# A nanobody against a Chloroflexota SprT-like protein

The target is a SprT-like domain-containing protein from Chloroflexota.

Target sequence: MQSPAGGWLSISSERGDDWLAEQLENLWEDRFQDTPRVNNVEIYFARPWKTRLGVISLIGNGHQTSIRINSLLCDSQVPDEICIVTVAHELVHYAHGFGSPLPRKFAHPHQGNVVSRELVLRGLSRELQYYRDWIADNWYPFYYSQMGHRRGRGHLRDVHRQPHARSAACHT

Starting nanobody, numbered sequentially rather than by an antibody scheme: DVQLVESGGGLVQPGGSLRLSCAASESISSIGQMAWYRQGPGEQRELVAVITSLGIIYYADSVKGRFTISRDNAKNMVYLLMSNLRPEDTAVYYCNRNTAKPWGQGTQVTVSS

Co-folded model of the target and the binder:
């Protein structure tokens, strides 16, 4: 996957909504072959949430599913695997009837680690482990580097932090 | 780019049967799920049936028990056997992989006495 070359805002390998759609299709065809796609499904980079990497919603009276991915995951500093596992996580919700018209399989979408177990059963255990390790060590430091205050090394403008997500992130 | 061509539509009386065919330009064993959709006059396109590459089937409630989707990977064909047809089944029928892919011309089914 590659992005058009460009200036400061177009770093090589930067991700966009088209790349997300491609990953969704690849995951569905490779790992979710038993999960019927039964409505219109859209996926895109949305907001730079602090504690959420993805959200799945059923809208349009069930005619559409929206998969929204944290816009900070556009940044090439975030490994592809983080984004891919996030998309796979939302596809597990879809398969379990959360955010989709499929029959619900559980009372709660995250009860008893059902999503993690499903990802392992679908052959994504290595990717999930990488995801967990990276998130544990890197997510909050990365989030704050993009969204939080920069400590002033001249003790002047601690409140003037420019988030990378606004300027370097993939806006569709 | 897989091209999908629908055929088998026509005029049929209520209670009758038709079999629609969808011919693919490439192997359907490698392209995943196949589905039938329909669009009635002045209506939005709606899902009718899905068959996954593993043979898992989903039907819209309105056709469940009356329609049968099948696929023949060796012939690159997907079928929709429609039984006990009703006037409200009148529509242009389309096959597609999913709604993110281009639509073909479709095939007209008209159920009228």
């Amino acid at each position: 996957m590659q992005s058009p070359a460009g200036g400061w805002l177009s770093i090589s390998s930067e991700r966009g909504d088209d790349w997300l759609a491609e990953q969704l299709e690849n995951l569905w065809e490779d790992r979710f072959q038993d999960t019927p796609r039964v409505n219109n499904v859209e996926i895109y980079f949305a907001r730079p949430w602090k504690t959420r990497l993805g959200v799945i919603s059923l809208i349009g009276n069930g005619h559409q599913t929206s998969i929204r991915i944290n816009s900070l995951l556009c940044d090439s500093q975030v490994p592809d695997e983080i984004c891919i596992v996030t998309v796979a996580h939302e596809l597990v919700h879809y398969a379990h009837g959360f955010g989709s018209p499929l029959p619900r399989k559980f009372a709660h979408p995250h009860q008893g680690n059902v999503v993690s177990r499903e990802l392992v059963l679908r052959g994504l255990s290595r990717e999930l482990q990488y995801y967990r390790d990276w998130i544990a060590d890197n997510w909050y430091p990365f989030y704050y580097s993009q969204m939080g205050h920069r400590r002033g090394r001249g003790h002047l403008r601690d409140v003037h932090r420019q988030p990378h997500a606004r300027s370097a992130a993939c806006h569709t | 780019d897989v091209q999908l061509v629908e055929s088998g539509g026509g005029l049929v009386q209520p209670g009758g049967s038709l079999r629609l065919s969808c011919a693919a330009s490439e192997s359907i064993s490698s392209i995943g799920q196949m589905a039938w959709y329909r669009q009635g006059p002045g209506e939005q396109r709606e899902l009718v049936a899905v068959i996954t590459s593993l043979g898992i089937i989903y039907y819209a409630d309105s056709v469940k028990g009356r329609f049968t989707i099948s696929r023949d990977n060796a012939k690159n064909m997907v079928y929709l056997l429609m039984s006990n047809l009703r006037p409200e089944d009148t529509a242009v029928y389309y096959c597609n992989r999913n709604t993110a892919k281009p639509w073909g011309q479709g095939t007209q089914v008209t159920v009228s006495s």

All structures and binding outcomes here are predictions from a modeled interface, not measurements.

## CDR2 and the loop around target P36

Step 1 edits the binder from Q to E at position 33 and Y to W at position 58. Binder Q33 lies against target R37 and hydrogen-bonds to its backbone, while Y58 covers target P36, V38 and L102. Predicted affinity falls sharply. The variant has no reliable placement, and the starting design stays. Glutamate lacks glutamine's side-chain hydrogen-bond donor, which may matter, but the two edits cannot be separated.

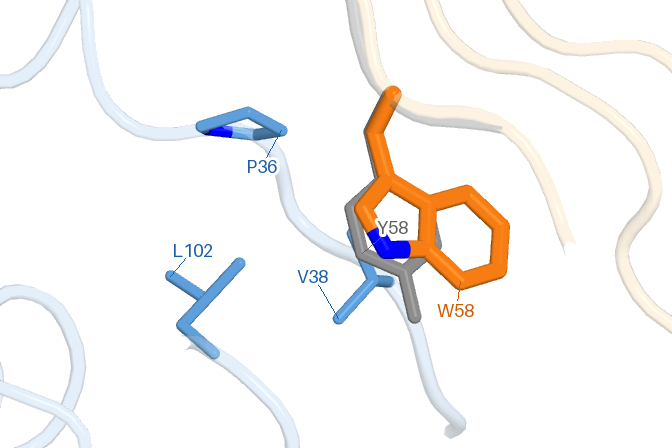
Y to W at position 58, overlaid on the earlier pose near target P36, V38 and L102, with the old side chain gray, the new one orange and target residues blue. Here and below, any dashes link polar atoms that lie close in one sampled model; only those that persist from model to model count as bonds in the text.

Step 2 makes I to V at position 56, which rests on target D34 and P36, and I to T at position 57, which has no stable contact. The pair outperforms the start in silico and becomes the working design. V56 keeps both partners and T57 gains none, so the contacts do not explain the gain.

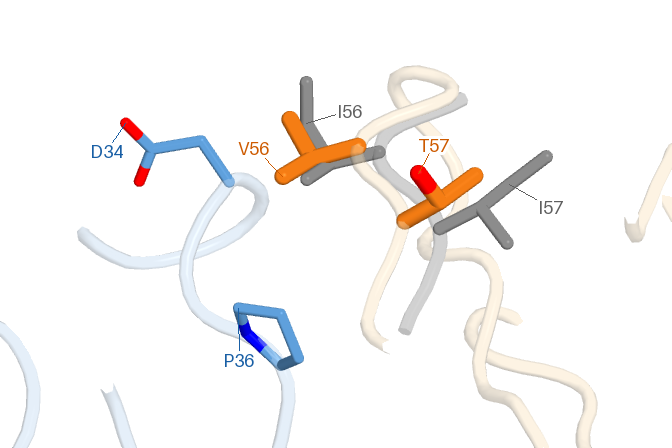
I to V at position 56 and I to T at position 57, with target D34 and P36.

Step 3 tries S to G at position 53 and V to F at position 56. The serine grazes target Q33, and the valine sits on target D34 and P36. This variant ranks lower. G53 loses its light contact and F56 keeps only D34, suggesting that a ring fits poorly beside the proline, though the glycine may also contribute.

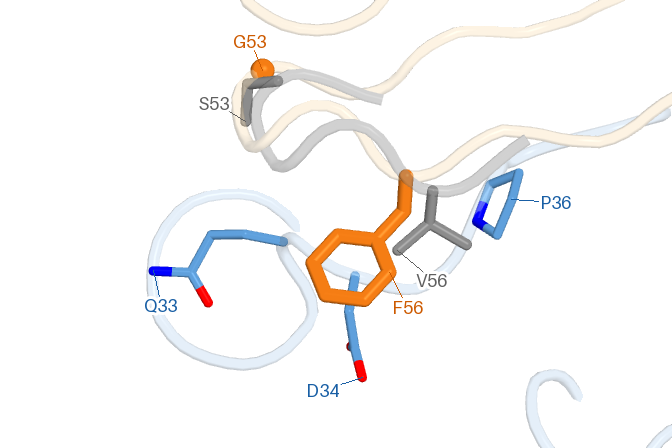
V to F at position 56 and S to G at position 53, with target Q33, D34 and P36.

Step 4 combines T to W at position 52, S to T at position 53 and Y to F at position 58. Binder T52 hydrogen-bonds to the backbone of target Q33 and leans on P36; S53 brushes target Q33, and Y58 meets target P36, V38 and L102. The edits are predicted to weaken binding greatly, and no convincing complex emerges. Tryptophan is a plausible culprit, since it puts a bulky ring where a small hydroxyl reaches the backbone.

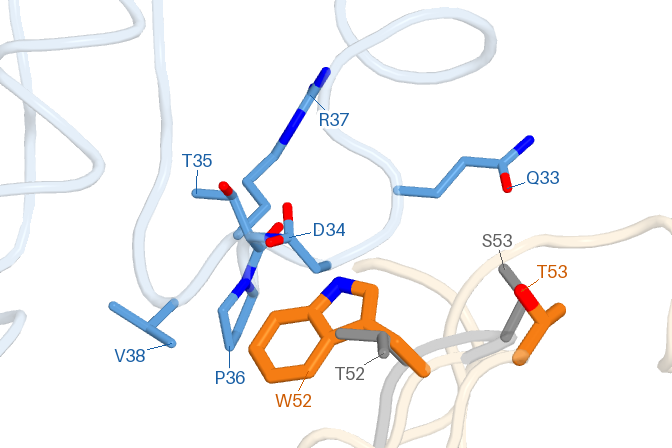
T to W at position 52 and S to T at position 53, overlaid on the earlier pose along target Q33 to V38.

In step 5 the edits are I to L at position 28, V to I at position 56 and T to I at position 57. Of the old residues, only V56 holds the target, at D34 and P36. The result underperforms in silico, with the same contacts. Since this largely reverses step 2, it supports a preference for V56 with T57, without showing which matters.

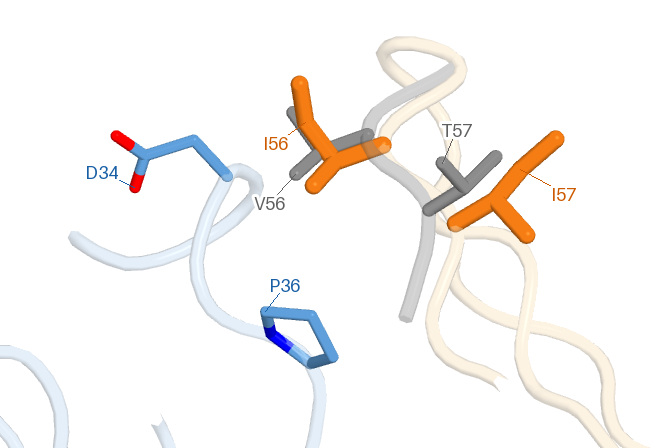
V to I at position 56 and T to I at position 57, beside target D34 and P36.

Step 6 makes Q to G at position 33, V to I at position 50 and Y to S at position 58. Binder Q33 holds target R37, V50 touches target P36, and Y58 spans target P36, V38 and L102. The variant ranks far lower and cannot be placed with confidence. Losing both a hydrogen-bonding side chain and an aromatic ring probably strips away too much interface.

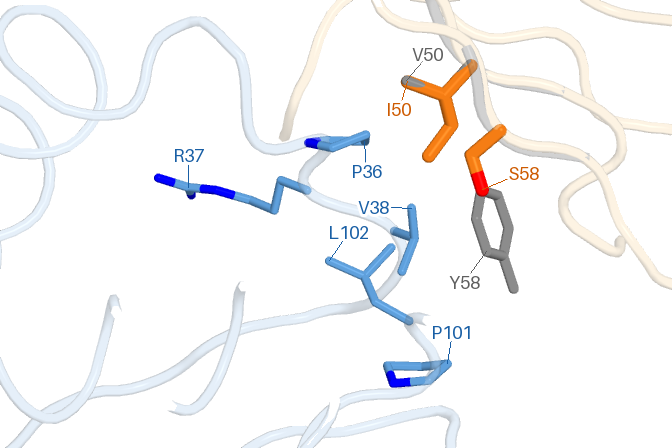
Y to S at position 58 and V to I at position 50, overlaid on the earlier pose near target P36, V38 and L102.

Step 7 changes three residues that share target P36: V to M at position 50, V to I at position 56 and Y to W at position 58. Predicted affinity drops steeply, and the binding mode becomes uncertain. All three side chains grow, so together they may crowd the proline.

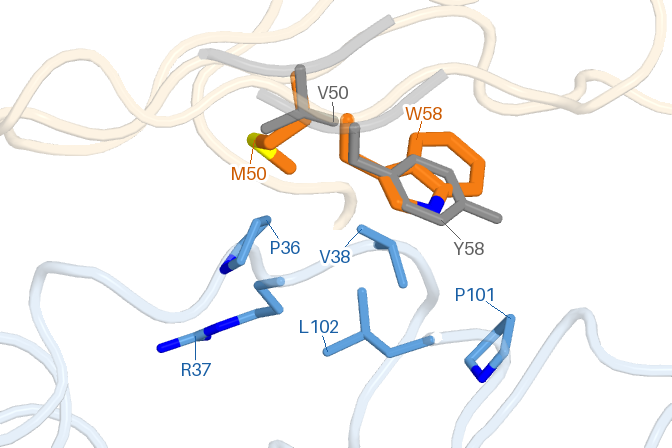
Y to W at position 58 and V to M at position 50, near target P36, V38 and L102.

## CDR3 and the strand at target N40

Step 8 brings T to I at position 99 and K to P at position 101. In the starting model, T99 hydrogen-bonds to target N40 and K101 forms a salt bridge with target E25, but neither has a steady contact in the working design. Predicted affinity rises, and both edits are carried forward. I99 now lies against N40, while P101 stays off the target. Added packing or a stiffer loop could account for the gain.

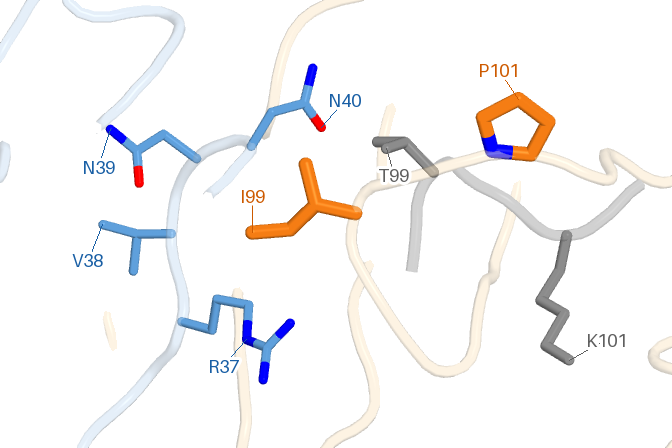
T to I at position 99 and K to P at position 101, with target R37 to N40.

Step 9 pairs I to L at position 31, which has no regular target partner, with I to P at position 99, which touches target N40. The pair ranks lower. P99 still reaches N40 and L31 adds no contact, so the cost may lie in proline's backbone constraint or in the binder's own packing.

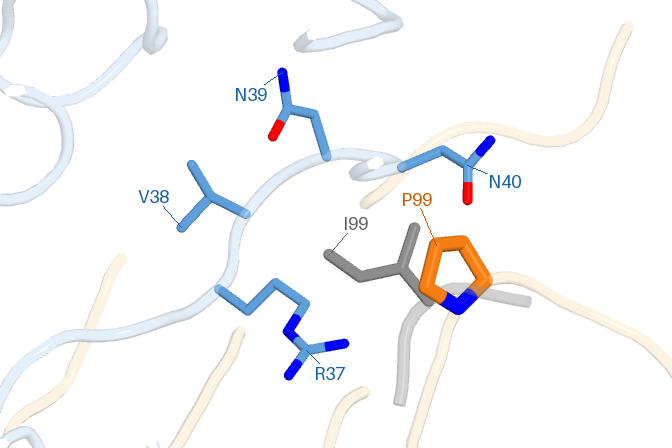
I to P at position 99, beside target R37 to N40.

Step 10 repeats I to P at position 99, against target N40, now with I to L at the noncontacting position 28. This is predicted to weaken binding, although P99 retains N40 and binder Q33 gains contact with target P36. Two losses sharing the proline make it the likelier cause.

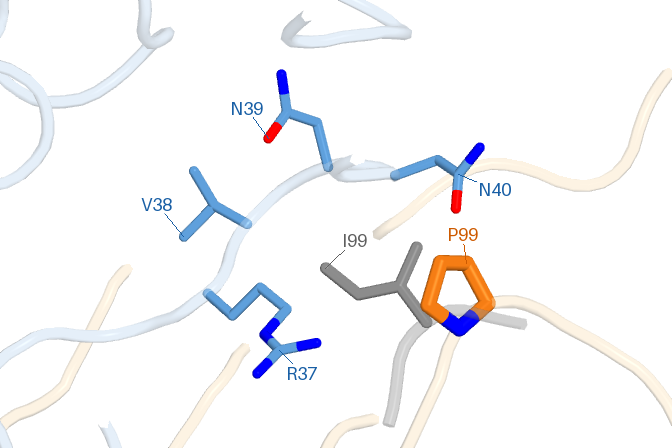
I to P at position 99, with target R37, V38, N39 and N40.

## The flanks at target Q33, D34 and N40

Step 11 makes S to N at position 53, which skims target Q33, and A to Q at position 100, which lacks a stable contact. The variant underperforms the working design in silico. N53 still skims Q33 and Q100 just reaches target N40; such faint contacts offer no clear explanation.

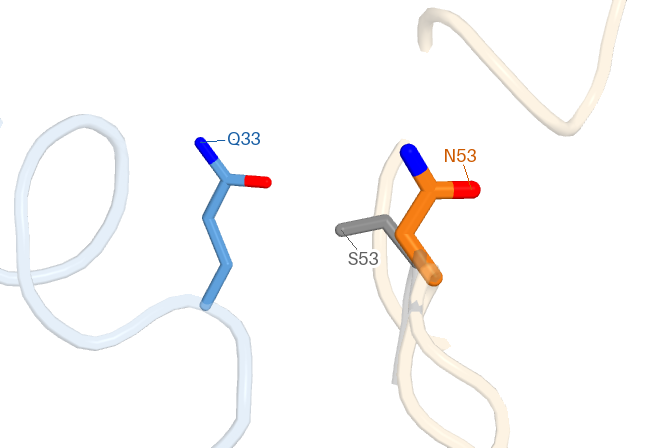
S to N at position 53, next to target Q33.

Step 12 tries T to H at position 52 and I to L at position 99. The threonine bonds to the backbone of target Q33 and touches P36, and the isoleucine rests on target N40. Predicted affinity falls a long way, leaving no dependable pose. As in step 4, a ring at position 52 may not fit, though the leucine is not cleared.

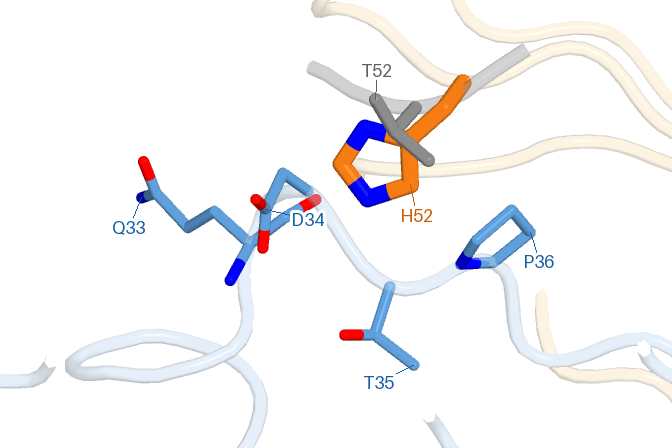
T to H at position 52, along target Q33 to P36.

Step 13 combines L to G at position 54, Y to W at position 58 and A to S at position 100. L54 lies over target Q33 and D34, Y58 covers target P36, V38 and L102, and A100 has no steady partner. The combination ranks lower. G54 loses both contacts, W58 keeps all three and S100 adds none, pointing to the missing leucine. Tryptophan can evidently be accommodated at position 58, so it is unlikely to explain steps 1 and 7 alone.

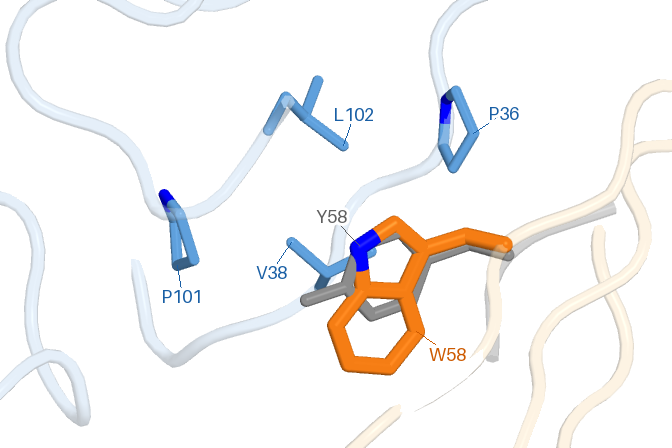
Y to W at position 58, with target P36, V38, P101 and L102.

In step 14 the edits are S to G at position 53, which grazes target Q33, and L to F at position 54, which covers target Q33 and D34. Predicted affinity falls, yet both positions keep their partners. The ring may fit less well, or the glycine, also present in step 3, may loosen the turn.

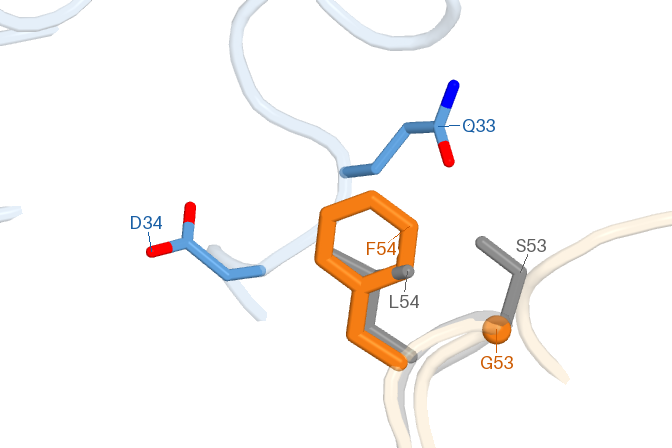
L to F at position 54 and S to G at position 53, with target Q33 and D34.

Step 15 makes T to F at position 52 and I to K at position 99, replacing one residue that engages target Q33 and P36 and another that meets target N40. The variant ranks far lower, without a trustworthy pose. All three rings tried at position 52 share this result, which suggests a tight site, although each comes with other edits.

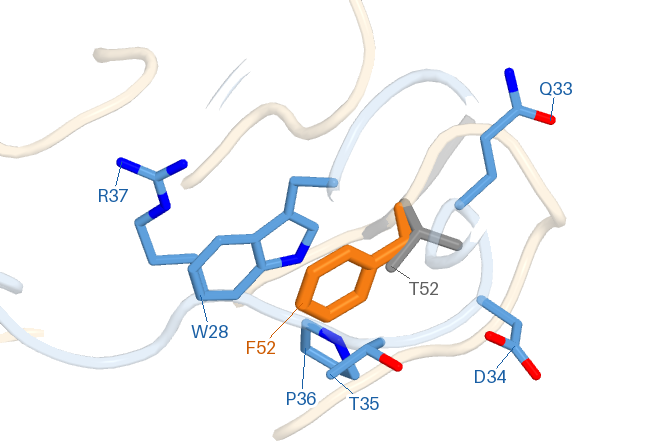
T to F at position 52, overlaid on the earlier pose near target W28 and Q33 to R37.

## The rim from target R37 to Q33

Step 16 introduces I to L at position 28, N to D at position 98 and A to R at position 100. None of the old residues contacts the target steadily in the working design. The edits are predicted to strengthen binding, and all three are kept. L28 remains off the target, D98 lightly touches target R37, and R100 sits near that same positive residue. The aspartate may offset this repulsion, but the contacts do not settle where the gain comes from.

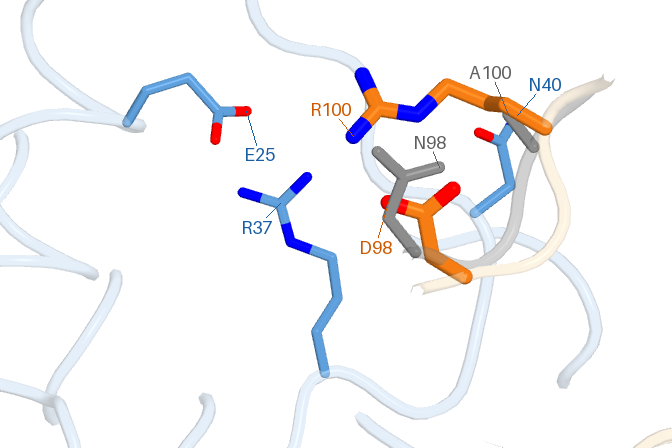
A to R at position 100 and N to D at position 98, with target E25, R37 and N40.

Step 17 tries L to S at position 54, over target Q33 and D34, and I to N at position 99, against target N40. This pair underperforms in silico. N99 hydrogen-bonds to N40, binder D98 gains a salt bridge with target R37, and binder T52 reaches target D34, but S54 only brushes its partners. The new contacts apparently do not repay the lost packing, perhaps because polar groups must shed water to pair up.

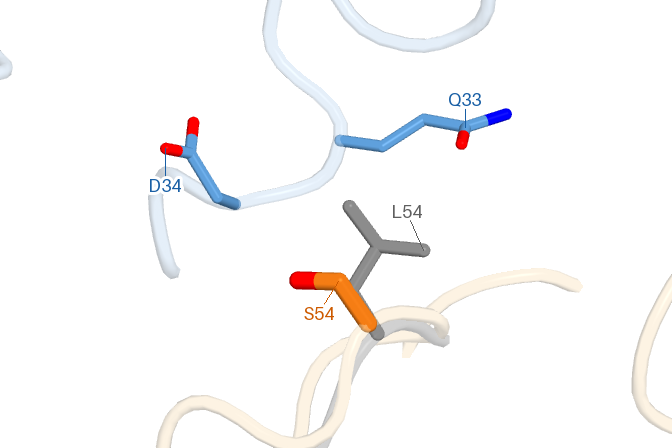
L to S at position 54, beside target Q33 and D34.

## The whole interface

The best design is the one from step 16, which ranks far higher than the start and carries L28, V56, T57, D98, I99, R100 and P101.

Final sequence: DVQLVESGGGLVQPGGSLRLSCAASESLSSIGQMAWYRQGPGEQRELVAVITSLGVTYYADSVKGRFTISRDNAKNMVYLLMSNLRPEDTAVYYCNRDIRPPWGQGTQVTVSS

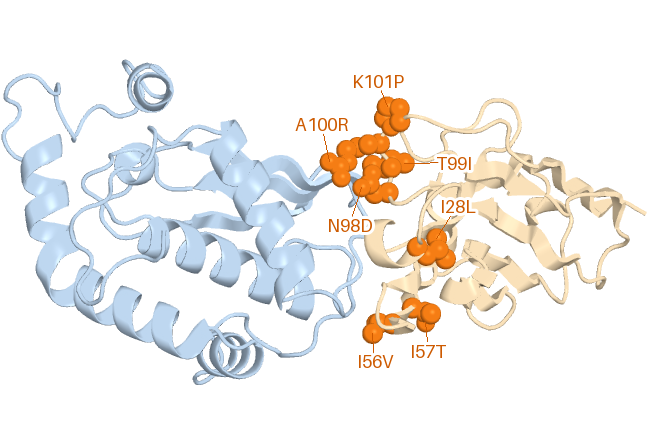
The final complex, with the target pale blue, the binder pale orange and side chains that differ from the start as orange spheres.

The predictions favor a binder that fits closely around the target loop from Q33 to V38. Binder Q33 and T52 supply hydrogen bonds to the backbone of target R37 and Q33, respectively, so a glutamine and a small hydroxyl side chain are worth keeping there. Compact V50 and V56 flank target P36, aromatic Y58 spans target P36, V38 and L102, and framework L47 adds contact with V38. At the edges, the models prefer aliphatic side chains, with L54 over target Q33 and D34 and I99 on target N40. The binder's L28, T57, D98, R100 and P101 are supported only as parts of combinations.

The predictions argue against rings at binder positions 52 and 56, enlarging several residues around target P36 at once, glycine at 53 or 54, proline at 99, and trading the packing at 54 and 99 for polar side chains. Each preference is inferred from edits made in groups.